# Minibinder substitutions against a KOW domain-containing protein

The surface covered by the binder spanned β-strands, neighbouring loops and a short helical segment of a KOW domain-containing protein from a marine sediment metagenome. It mixed basic side chains with aromatic and aliphatic ones. The binder was a helical protein of 93 residues.

Target sequence: MAARGVEVGEKVRIRHGDRKGKLGVVIAHERRKTQSRLWNGRIEIKQHLTYVVEFDEDISQRRVPGSYLDLV

Starting design: SELLRRLQRVYRAFMNDKLSYDEAKRRFLSIVERYRDDFNRRVGRKFGREGARLARGAMAQYRSAAAQVRNASDFDFVFALEDFLDFLRDVLQ

Backbone model:
């Protein structure tokens, strides 16, 4: 996790989506891998780092993009 | 490119909390549809007659990436936007 910004255990607020403004704790990192065929025939594999957030209000857990998290 | 600039503007507005998910999706897709023919003409000129297969591939990806934006869930939406923009930067470069 050398270049990443969010660690397990950190308190976060959600910036976007149906949980905007809600508080939670990061409990895990999760990589999501996608594969696609590009316009020029090349195959591209991308990994998106997402975070499992346990929300304070209901203890529910959701997978959230890192770009949606603000550290508090 | 005017297309890329306009789409980047919607993306930044969403990321800066100026647009909701629904508003950002509507504006992004409206621009994508509005510029579809212009994009097709541009890739046709860029690749020429000899590159027609590449131009067809670009058009296919334009359509499929737009579908990804349309169909994205709230939490997947940011990735669909970023993938569309990455595609445009790659093909129009």
């Amino acid at each position: 996790m050398a270049a990443r910004g969010v660690e397990v255990g950190e308190k976060v607020r959600i910036r976007h989506g149906d949980r905007k403004g809600k508080l939670g704790v990061v409990i895990a990192h999760e990589r999501r891998k996608t594969q696609s065929r590009l316009w020029n025939g090349r195959i591209e594999i991308k990994q998106h780092l997402t975070y499992v957030v346990e929300f304070d209000e209901d203890i529910s857990q959701r997978r959230v993009p890192g770009s949606y998290l603000d550290l508090v | 490119s005017e297309l890329l600039r306009r789409l980047q503007r919607v993306y930044r507005a969403f990321m800066n909390d100026k647009l909701s998910y629904d508003e950002a999706k509507r504006r992004f897709l409206s621009i994508v549809e509005r510029y579809r023919d212009d994009f097709n003409r541009r890739v046709g000129r860029k690749f020429g007659r000899e590159g027609a297969r590449l131009a067809r591939g670009a058009m296919a990806q334009y359509r499929s990436a737009a579908a990804q934006v349309r169909n994205a869930s709230d939490f997947d939406f940011v990735f669909a936007l970023e993938d569309f923009l990455d595609f445009l930067r790659d093909v129009l470069q």

All structures and binding effects described here were computed, and none was measured.

At the start, binder helix 4 lay along target R32, K46, H48, T50, R63 and P65. Residues from helices 2, 3 and 4 gathered around target W39, while helix 1 met target H16 and Y68. Each round was built on and compared with the template, meaning the best design so far.

## Round 1: D74Y

D74Y left predicted affinity about unchanged, and the template was kept. In helix 4, binder D74 had rested against target G17 and hydrogen-bonded to the backbone of D18, despite their like charges. Its own backbone had bonded to target Y68. The tyrosine only grazed G17 and Y68. Relief of charge repulsion may have offset the lost bonds.

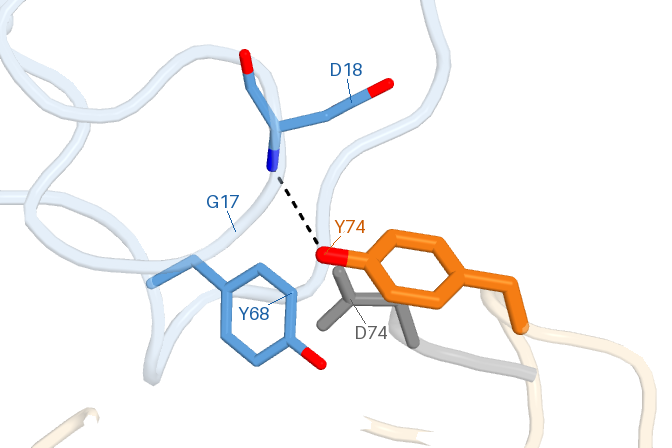
D74Y beside target G17, D18 and Y68, with the old side chain in gray, the new one in orange and target residues in blue. In every panel, a dashed line is a polar contact in that particular model; the discussion ignores those that don't recur across predictions.

## Round 2: Q61F

With Q61F, predicted binding was weaker. Binder Q61, in helix 3, had lain against target L38 and W39 and hydrogen-bonded to the W39 backbone. No reliable complex was obtained for the variant, so its contacts were unknown. A phenylalanine side chain cannot form that bond, which may explain the decline.

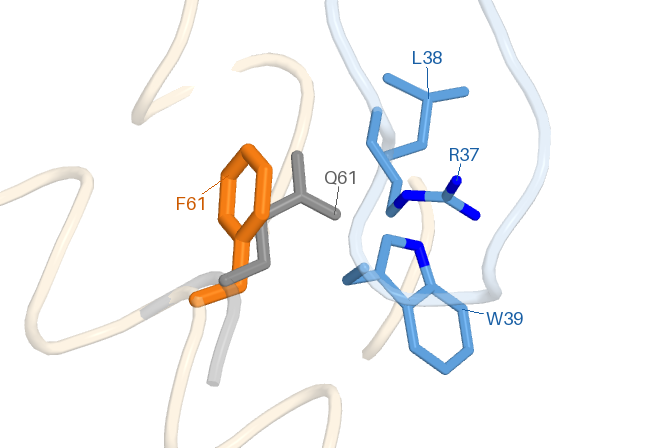
Q61F with target R37, L38 and W39.

## Round 3: D86Y

D86Y scored below the template and could not be placed on the target with confidence. Binder D86, in helix 4, had formed a salt bridge with target K46. A bulky, neutral tyrosine cannot supply that pairing, suggesting that a small acid suited this position.

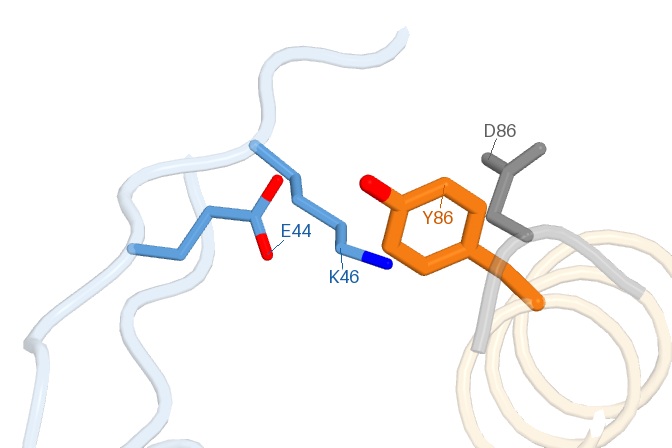
D86Y with target E44 and K46.

## Round 4: M15Y/F47M/Q61I/F79Q

Predicted affinity fell sharply with M15Y/F47M/Q61I/F79Q, and the binding arrangement became uncertain. Binder M15 had only skimmed the target, but F47 and Q61 had both met target W39, and F79 had covered target H48, T50 and P65. The set removed aromatic rings from separate patches along with the hydrogen-bonding amide of Q61. No single substitution could be blamed.

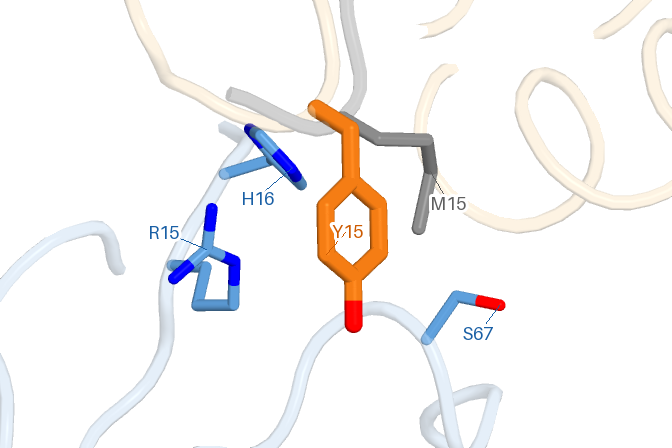
M15Y with target R15, H16 and S67.

## Round 5: F14V/D90I

F14V/D90I scored far below the template, with no dependable model of the complex. In helix 1, binder F14 had nestled against target H16 and Y68. In helix 4, D90 had hydrogen-bonded to target W39 and paired with R42. Valine has less reach than phenylalanine and isoleucine has no polar group, so both ends of the interface may have suffered.

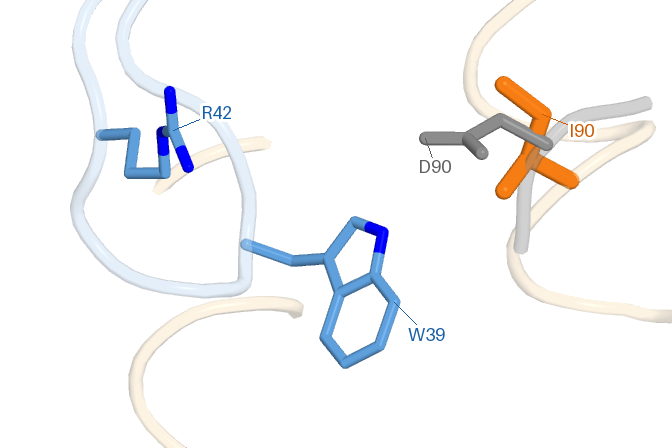
D90I with target W39 and R42.

## Round 6: D76W

Predicted binding held roughly steady with D76W, which was not adopted. Binder D76, in helix 4, gave up salt bridges to target R32 and R63, and the tryptophan settled against R32, T34 and H48. Binder D90 also lost its pairing with target R42. The broad indole surface apparently compensated for the missing charge interactions.

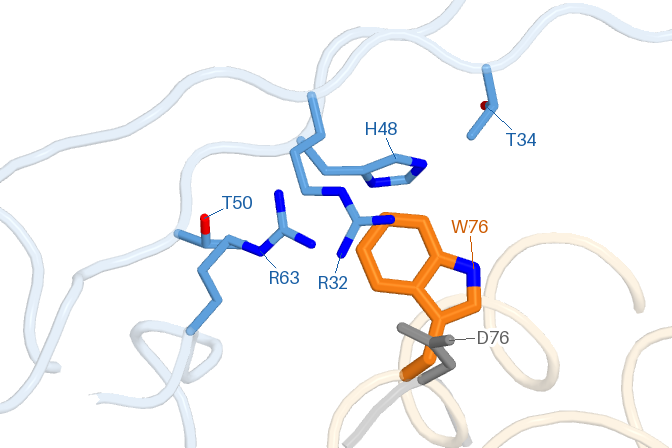
D76W with target R32, T34, H48, T50 and R63.

## Round 7: D17P/D74L/F75L/D76E

For D17P/D74L/F75L/D76E, predicted binding was much weaker, and no trustworthy pose emerged. Binder D17 had sat in a loop at the fringe of target R15, H16 and K20. The other substitutions altered consecutive contact residues in helix 4, including F75, which had lain on target R62, V64, P65 and Y68. Proline may have distorted the loop, or the helix may have fitted less well, but these effects were not separable.

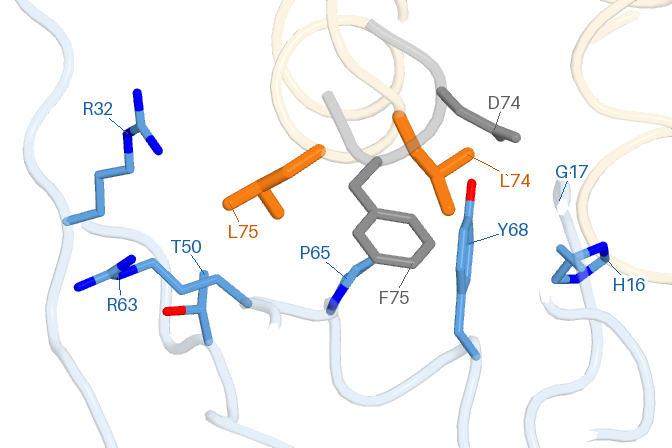
F75L and D74L with target H16, G17, R32, T50, R63, P65 and Y68.

## Round 8: F75V/D83E

F75V/D83E scored level with the template and was set aside. Binder V75 stayed against target V64 and P65 and met R63, but no longer reached R62 or Y68. Further along helix 4, the longer E83 exchanged a salt bridge to target K46 for hydrogen bonds to T34 and H48. Position 75 therefore did not appear to require an aromatic ring, at least alongside E83.

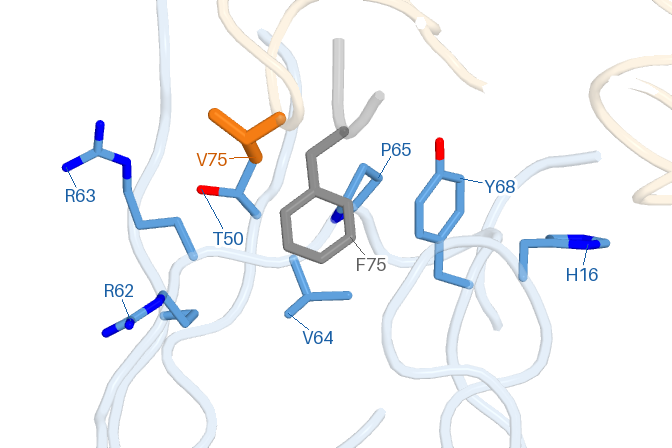
F75V with target H16, T50, R62, R63, V64, P65 and Y68.

## Round 9: R36P/R53S

R36P/R53S made little difference to predicted affinity, so the template remained. These binder positions, in helices 2 and 3, had no persistent target contact before or after substitution. Elsewhere, binder F75 gained target T50 and lost Y68, and binder F14 slipped away from target H16. These indirect shifts brought no net benefit.

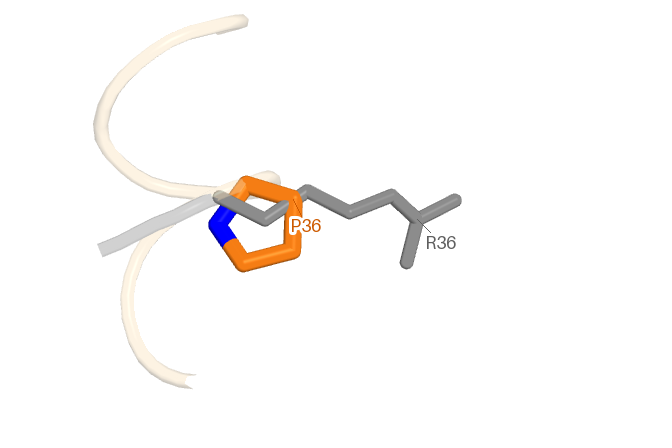
R36P, with the old binder laid onto the new pose and no target residue near enough to be drawn.

## Round 10: M15V

Predicted affinity rose with M15V, and this design became the template. In helix 1, binder M15 had made only glancing contact with target R15, H16 and S67. The backbone of V15 hydrogen-bonded to target R15, and that of neighbouring F14 bonded to target H16. Binder F75 also traded target Y68 for R32 and T50. Because the new bonds came from the main chain, the compact valine may have helped by letting the helix seat more closely.

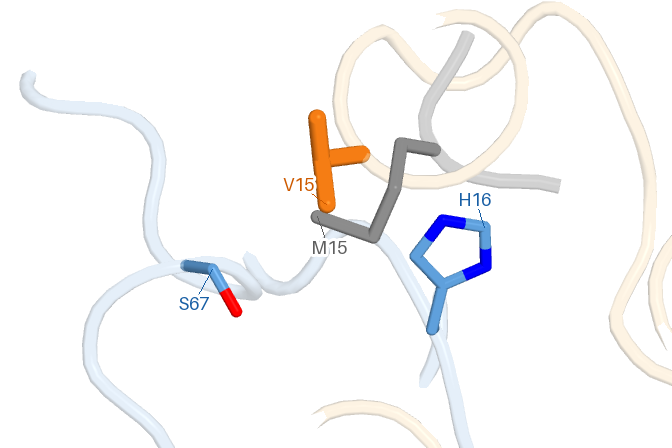
M15V with target H16 and S67.

## Round 11: D74S/D76S

D74S/D76S scored about the same as the new template and was not retained. Binder S74 kept the backbone hydrogen bond to target Y68 but lost contact with G17. Binder S76 gave up the salt bridge to target R32 and found no stable partner. Together with rounds 1 and 6, this suggested that neither aspartate was essential.

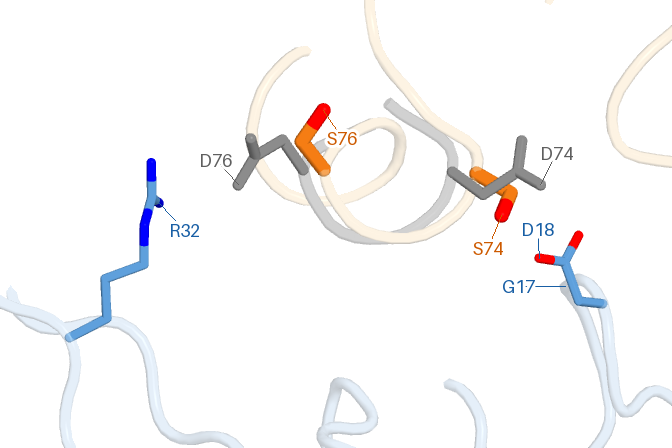
D74S and D76S with target G17, D18 and R32.

## Round 12: F14T/L54R

A large fall in predicted affinity followed F14T/L54R, and the pose was unresolved. Binder F14 had lain between target H16 and Y68, while L54, in helix 3, had leaned on target W39 and N40. Both hydrophobic side chains became polar, and arginine added positive charge facing an already basic surface. Either substitution could have been responsible.

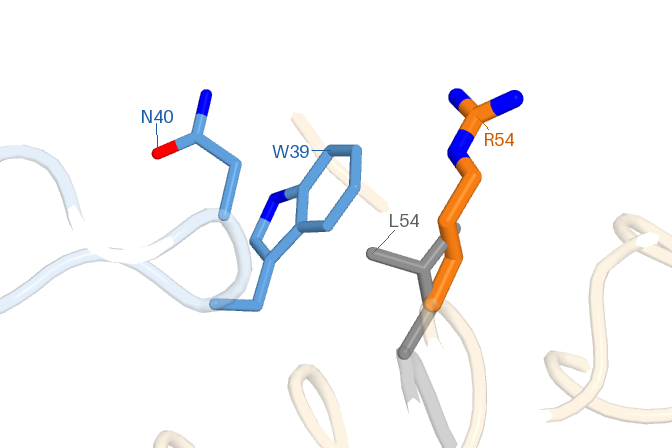
L54R with target W39 and N40.

## Round 13: L19F/F87D

L19F/F87D scored above the template and replaced it. Binder loop residue 19 only brushed target H16, whether leucine or phenylalanine. In helix 4, F87 had rested on target W39, whereas D87 hydrogen-bonded to target S36 and formed a salt bridge with K46, despite the nearby acid E44. Binder D17 also engaged target H16 and K20, while the backbone bonds from V15 and D74 were lost. The polar contacts of D87 offered a plausible explanation, although L19F may have contributed through the loop.

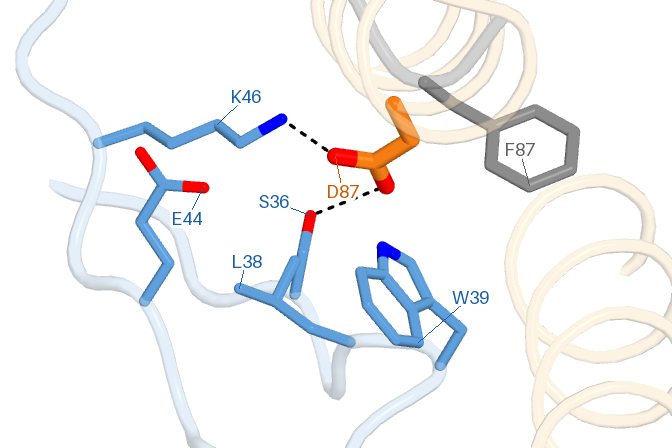
F87D with target S36, L38, W39, E44 and K46.

## Round 14: F14Y/G57Y/F79Q/D87S

Predicted binding was far weaker for F14Y/G57Y/F79Q/D87S, which yielded no convincing complex. Binder F79 lost the ring that had spanned target R32, H48, T50 and P65, and D87 lost the charge that had paired with target K46. The set also added a hydroxyl to binder F14 and replaced G57, close to target W39 in helix 3, with a large ring. Lost contacts and crowding were both possible causes.

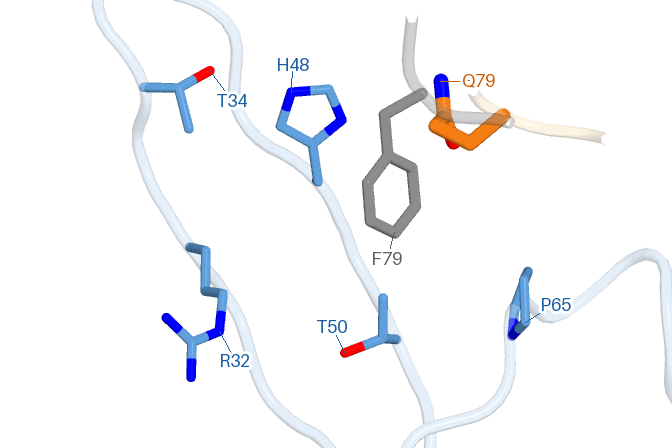
F79Q with target R32, T34, H48, T50 and P65.

## Round 15: Y11N/F14Y/G57W/Q61I

Y11N/F14Y/G57W/Q61I scored well below the template, leaving no credible pose to inspect. Binder Y11 had been marginal, just reaching target S67. As in round 14, tyrosine replaced F14 beside target H16 and Y68, and a bulky residue replaced G57. Isoleucine also removed the amide through which Q61 had bonded to the target W39 backbone. The shared changes pointed to positions 14 and 57 without isolating either.

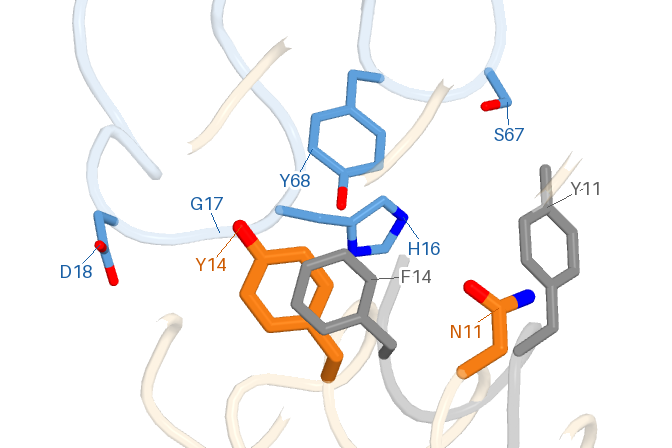
F14Y and Y11N with target H16, G17, D18, S67 and Y68.

## Round 16: V15E/D87F

Predicted affinity fell with V15E/D87F. Binder E15 made a backbone hydrogen bond to target R15, where V15 had by then been touching only lightly. The restored F87 returned to target W39 and gave up the interactions with S36 and K46. Binder D17 and E82 also lost hydrogen bonds to target H16 and H48, respectively. The result agreed with a preference for aspartate at 87, though V15E may have shared the cost.

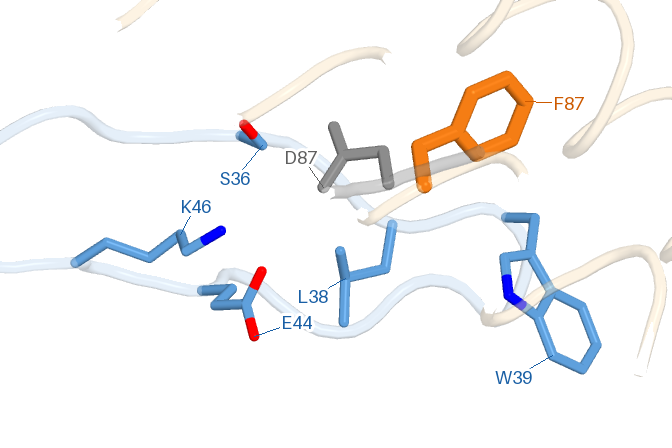
D87F with target S36, L38, W39, E44 and K46.

## Round 17: A65S/F75E/E82Y/D90N

With A65S/F75E/E82Y/D90N, predicted binding was stronger, and the whole set was carried forward. Binder F75 had lain against target R63 and P65, whereas E75 formed a salt bridge with R63. Binder Y82 set its ring against target H48, replacing the hydrogen bonds from E82 to H48 and S67. Binder N90 preserved the hydrogen bond to target W39, and position 65 in helix 3 remained without a lasting contact. Binder V15 also regained its backbone bond to target R15. The charge pair and ring contact were plausible contributors, but neither was tested alone.

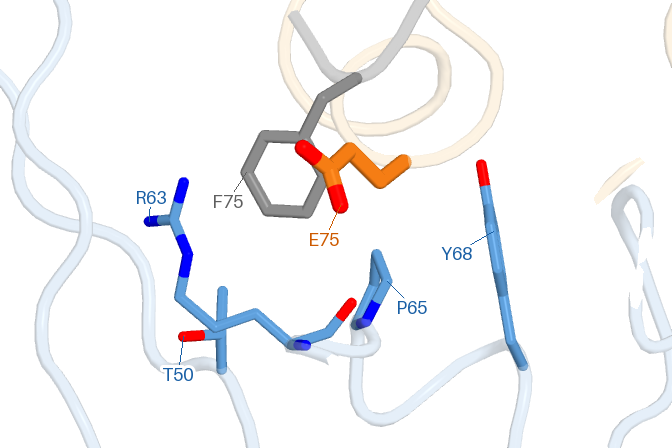
F75E with target T50, R63, P65 and Y68.

## Round 18: F14Y/D17R/G57D/D87F

F14Y/D17R/G57D/D87F brought a steep fall in predicted affinity, with no well-defined pose. Binder D17 had formed a salt bridge with target K20, so arginine would be expected to turn attraction into repulsion. D87F removed the acid facing target K46, and G57D introduced charge beside target W39. F14Y again altered the ring next to target H16 and Y68. The individual contributions remained unknown.

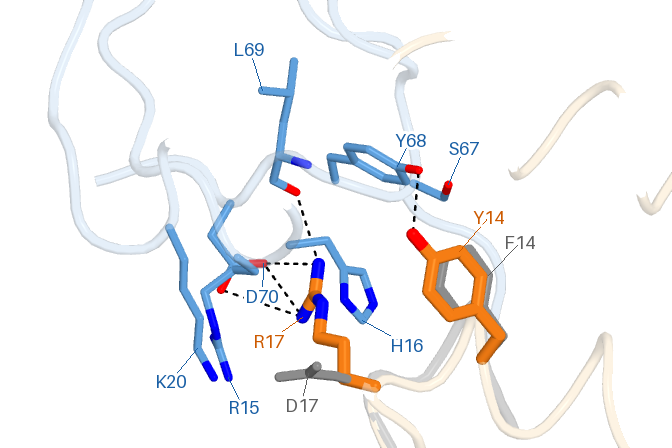
D17R and F14Y with target R15, H16, K20, S67, Y68, L69 and D70.

## Round 19: Q61W

Q61W scored below the template. The tryptophan lay against target W39 but lost the contact with L38 and the hydrogen bond to the W39 backbone. Binder L54 parted from target W39, and binder N90 exchanged its hydrogen bond to that residue for simple packing. As with Q61F, an aromatic ring appeared to be a poor substitute for the glutamine amide.

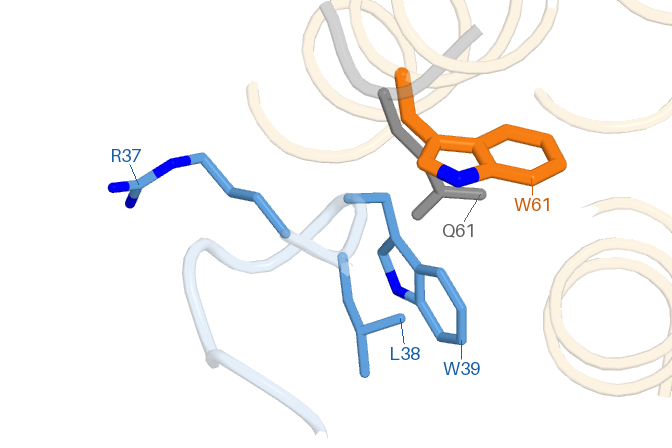
Q61W with target R37, L38 and W39.

## The final design

The design from round 17 was the best overall. It carried M15V/L19F/A65S/F75E/E82Y/F87D/D90N, scored far above the starting design and had a confidently predicted interface.

Final design: SELLRRLQRVYRAFVNDKFSYDEAKRRFLSIVERYRDDFNRRVGRKFGREGARLARGAMAQYRSSAAQVRNASDEDFVFALYDFLDDLRNVLQ

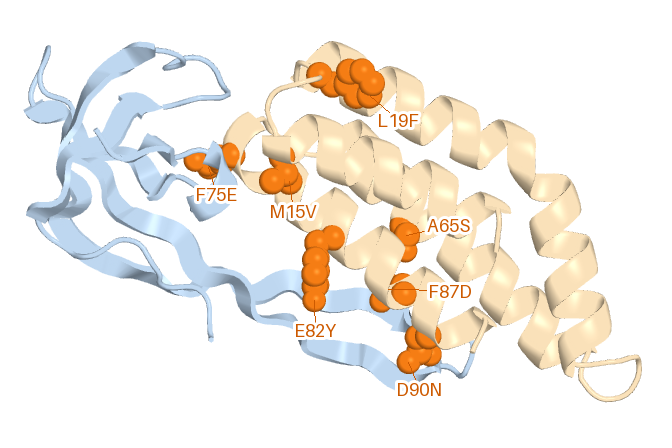
The final complex, with the target in pale blue, the binder in pale orange and side chains that differ from the start as orange spheres.

## What the predictions favored

Along helix 4, the predictions favored acids facing the target's basic residues, interspersed with nonpolar contacts. Binder D86 and D87 paired with target K46, and E75 with target R63. Binder V78 covered target P65 and Y68, F79 spanned R32, H48, T50 and P65, and Y82 met H48. Positions 74 and 76 tolerated both small and aromatic replacements.

Around target W39, the favored arrangement combined hydrophobic binder residues F47, L54 and V91 with hydrogen bonds from Q61 and N90. In helix 1, it placed F14 against target H16 and Y68, followed by a compact V15. An acid at binder loop position 17 complemented target K20.

The clearest substitutions to avoid, each tested alone, were aromatic rings at binder position 61 and tyrosine at 86. Every design that replaced F14, G57 or F79 also had much weaker predicted binding. Those substitutions always came with others, so the case for keeping phenylalanine at 14 and 79 and glycine at 57 was consistent but indirect.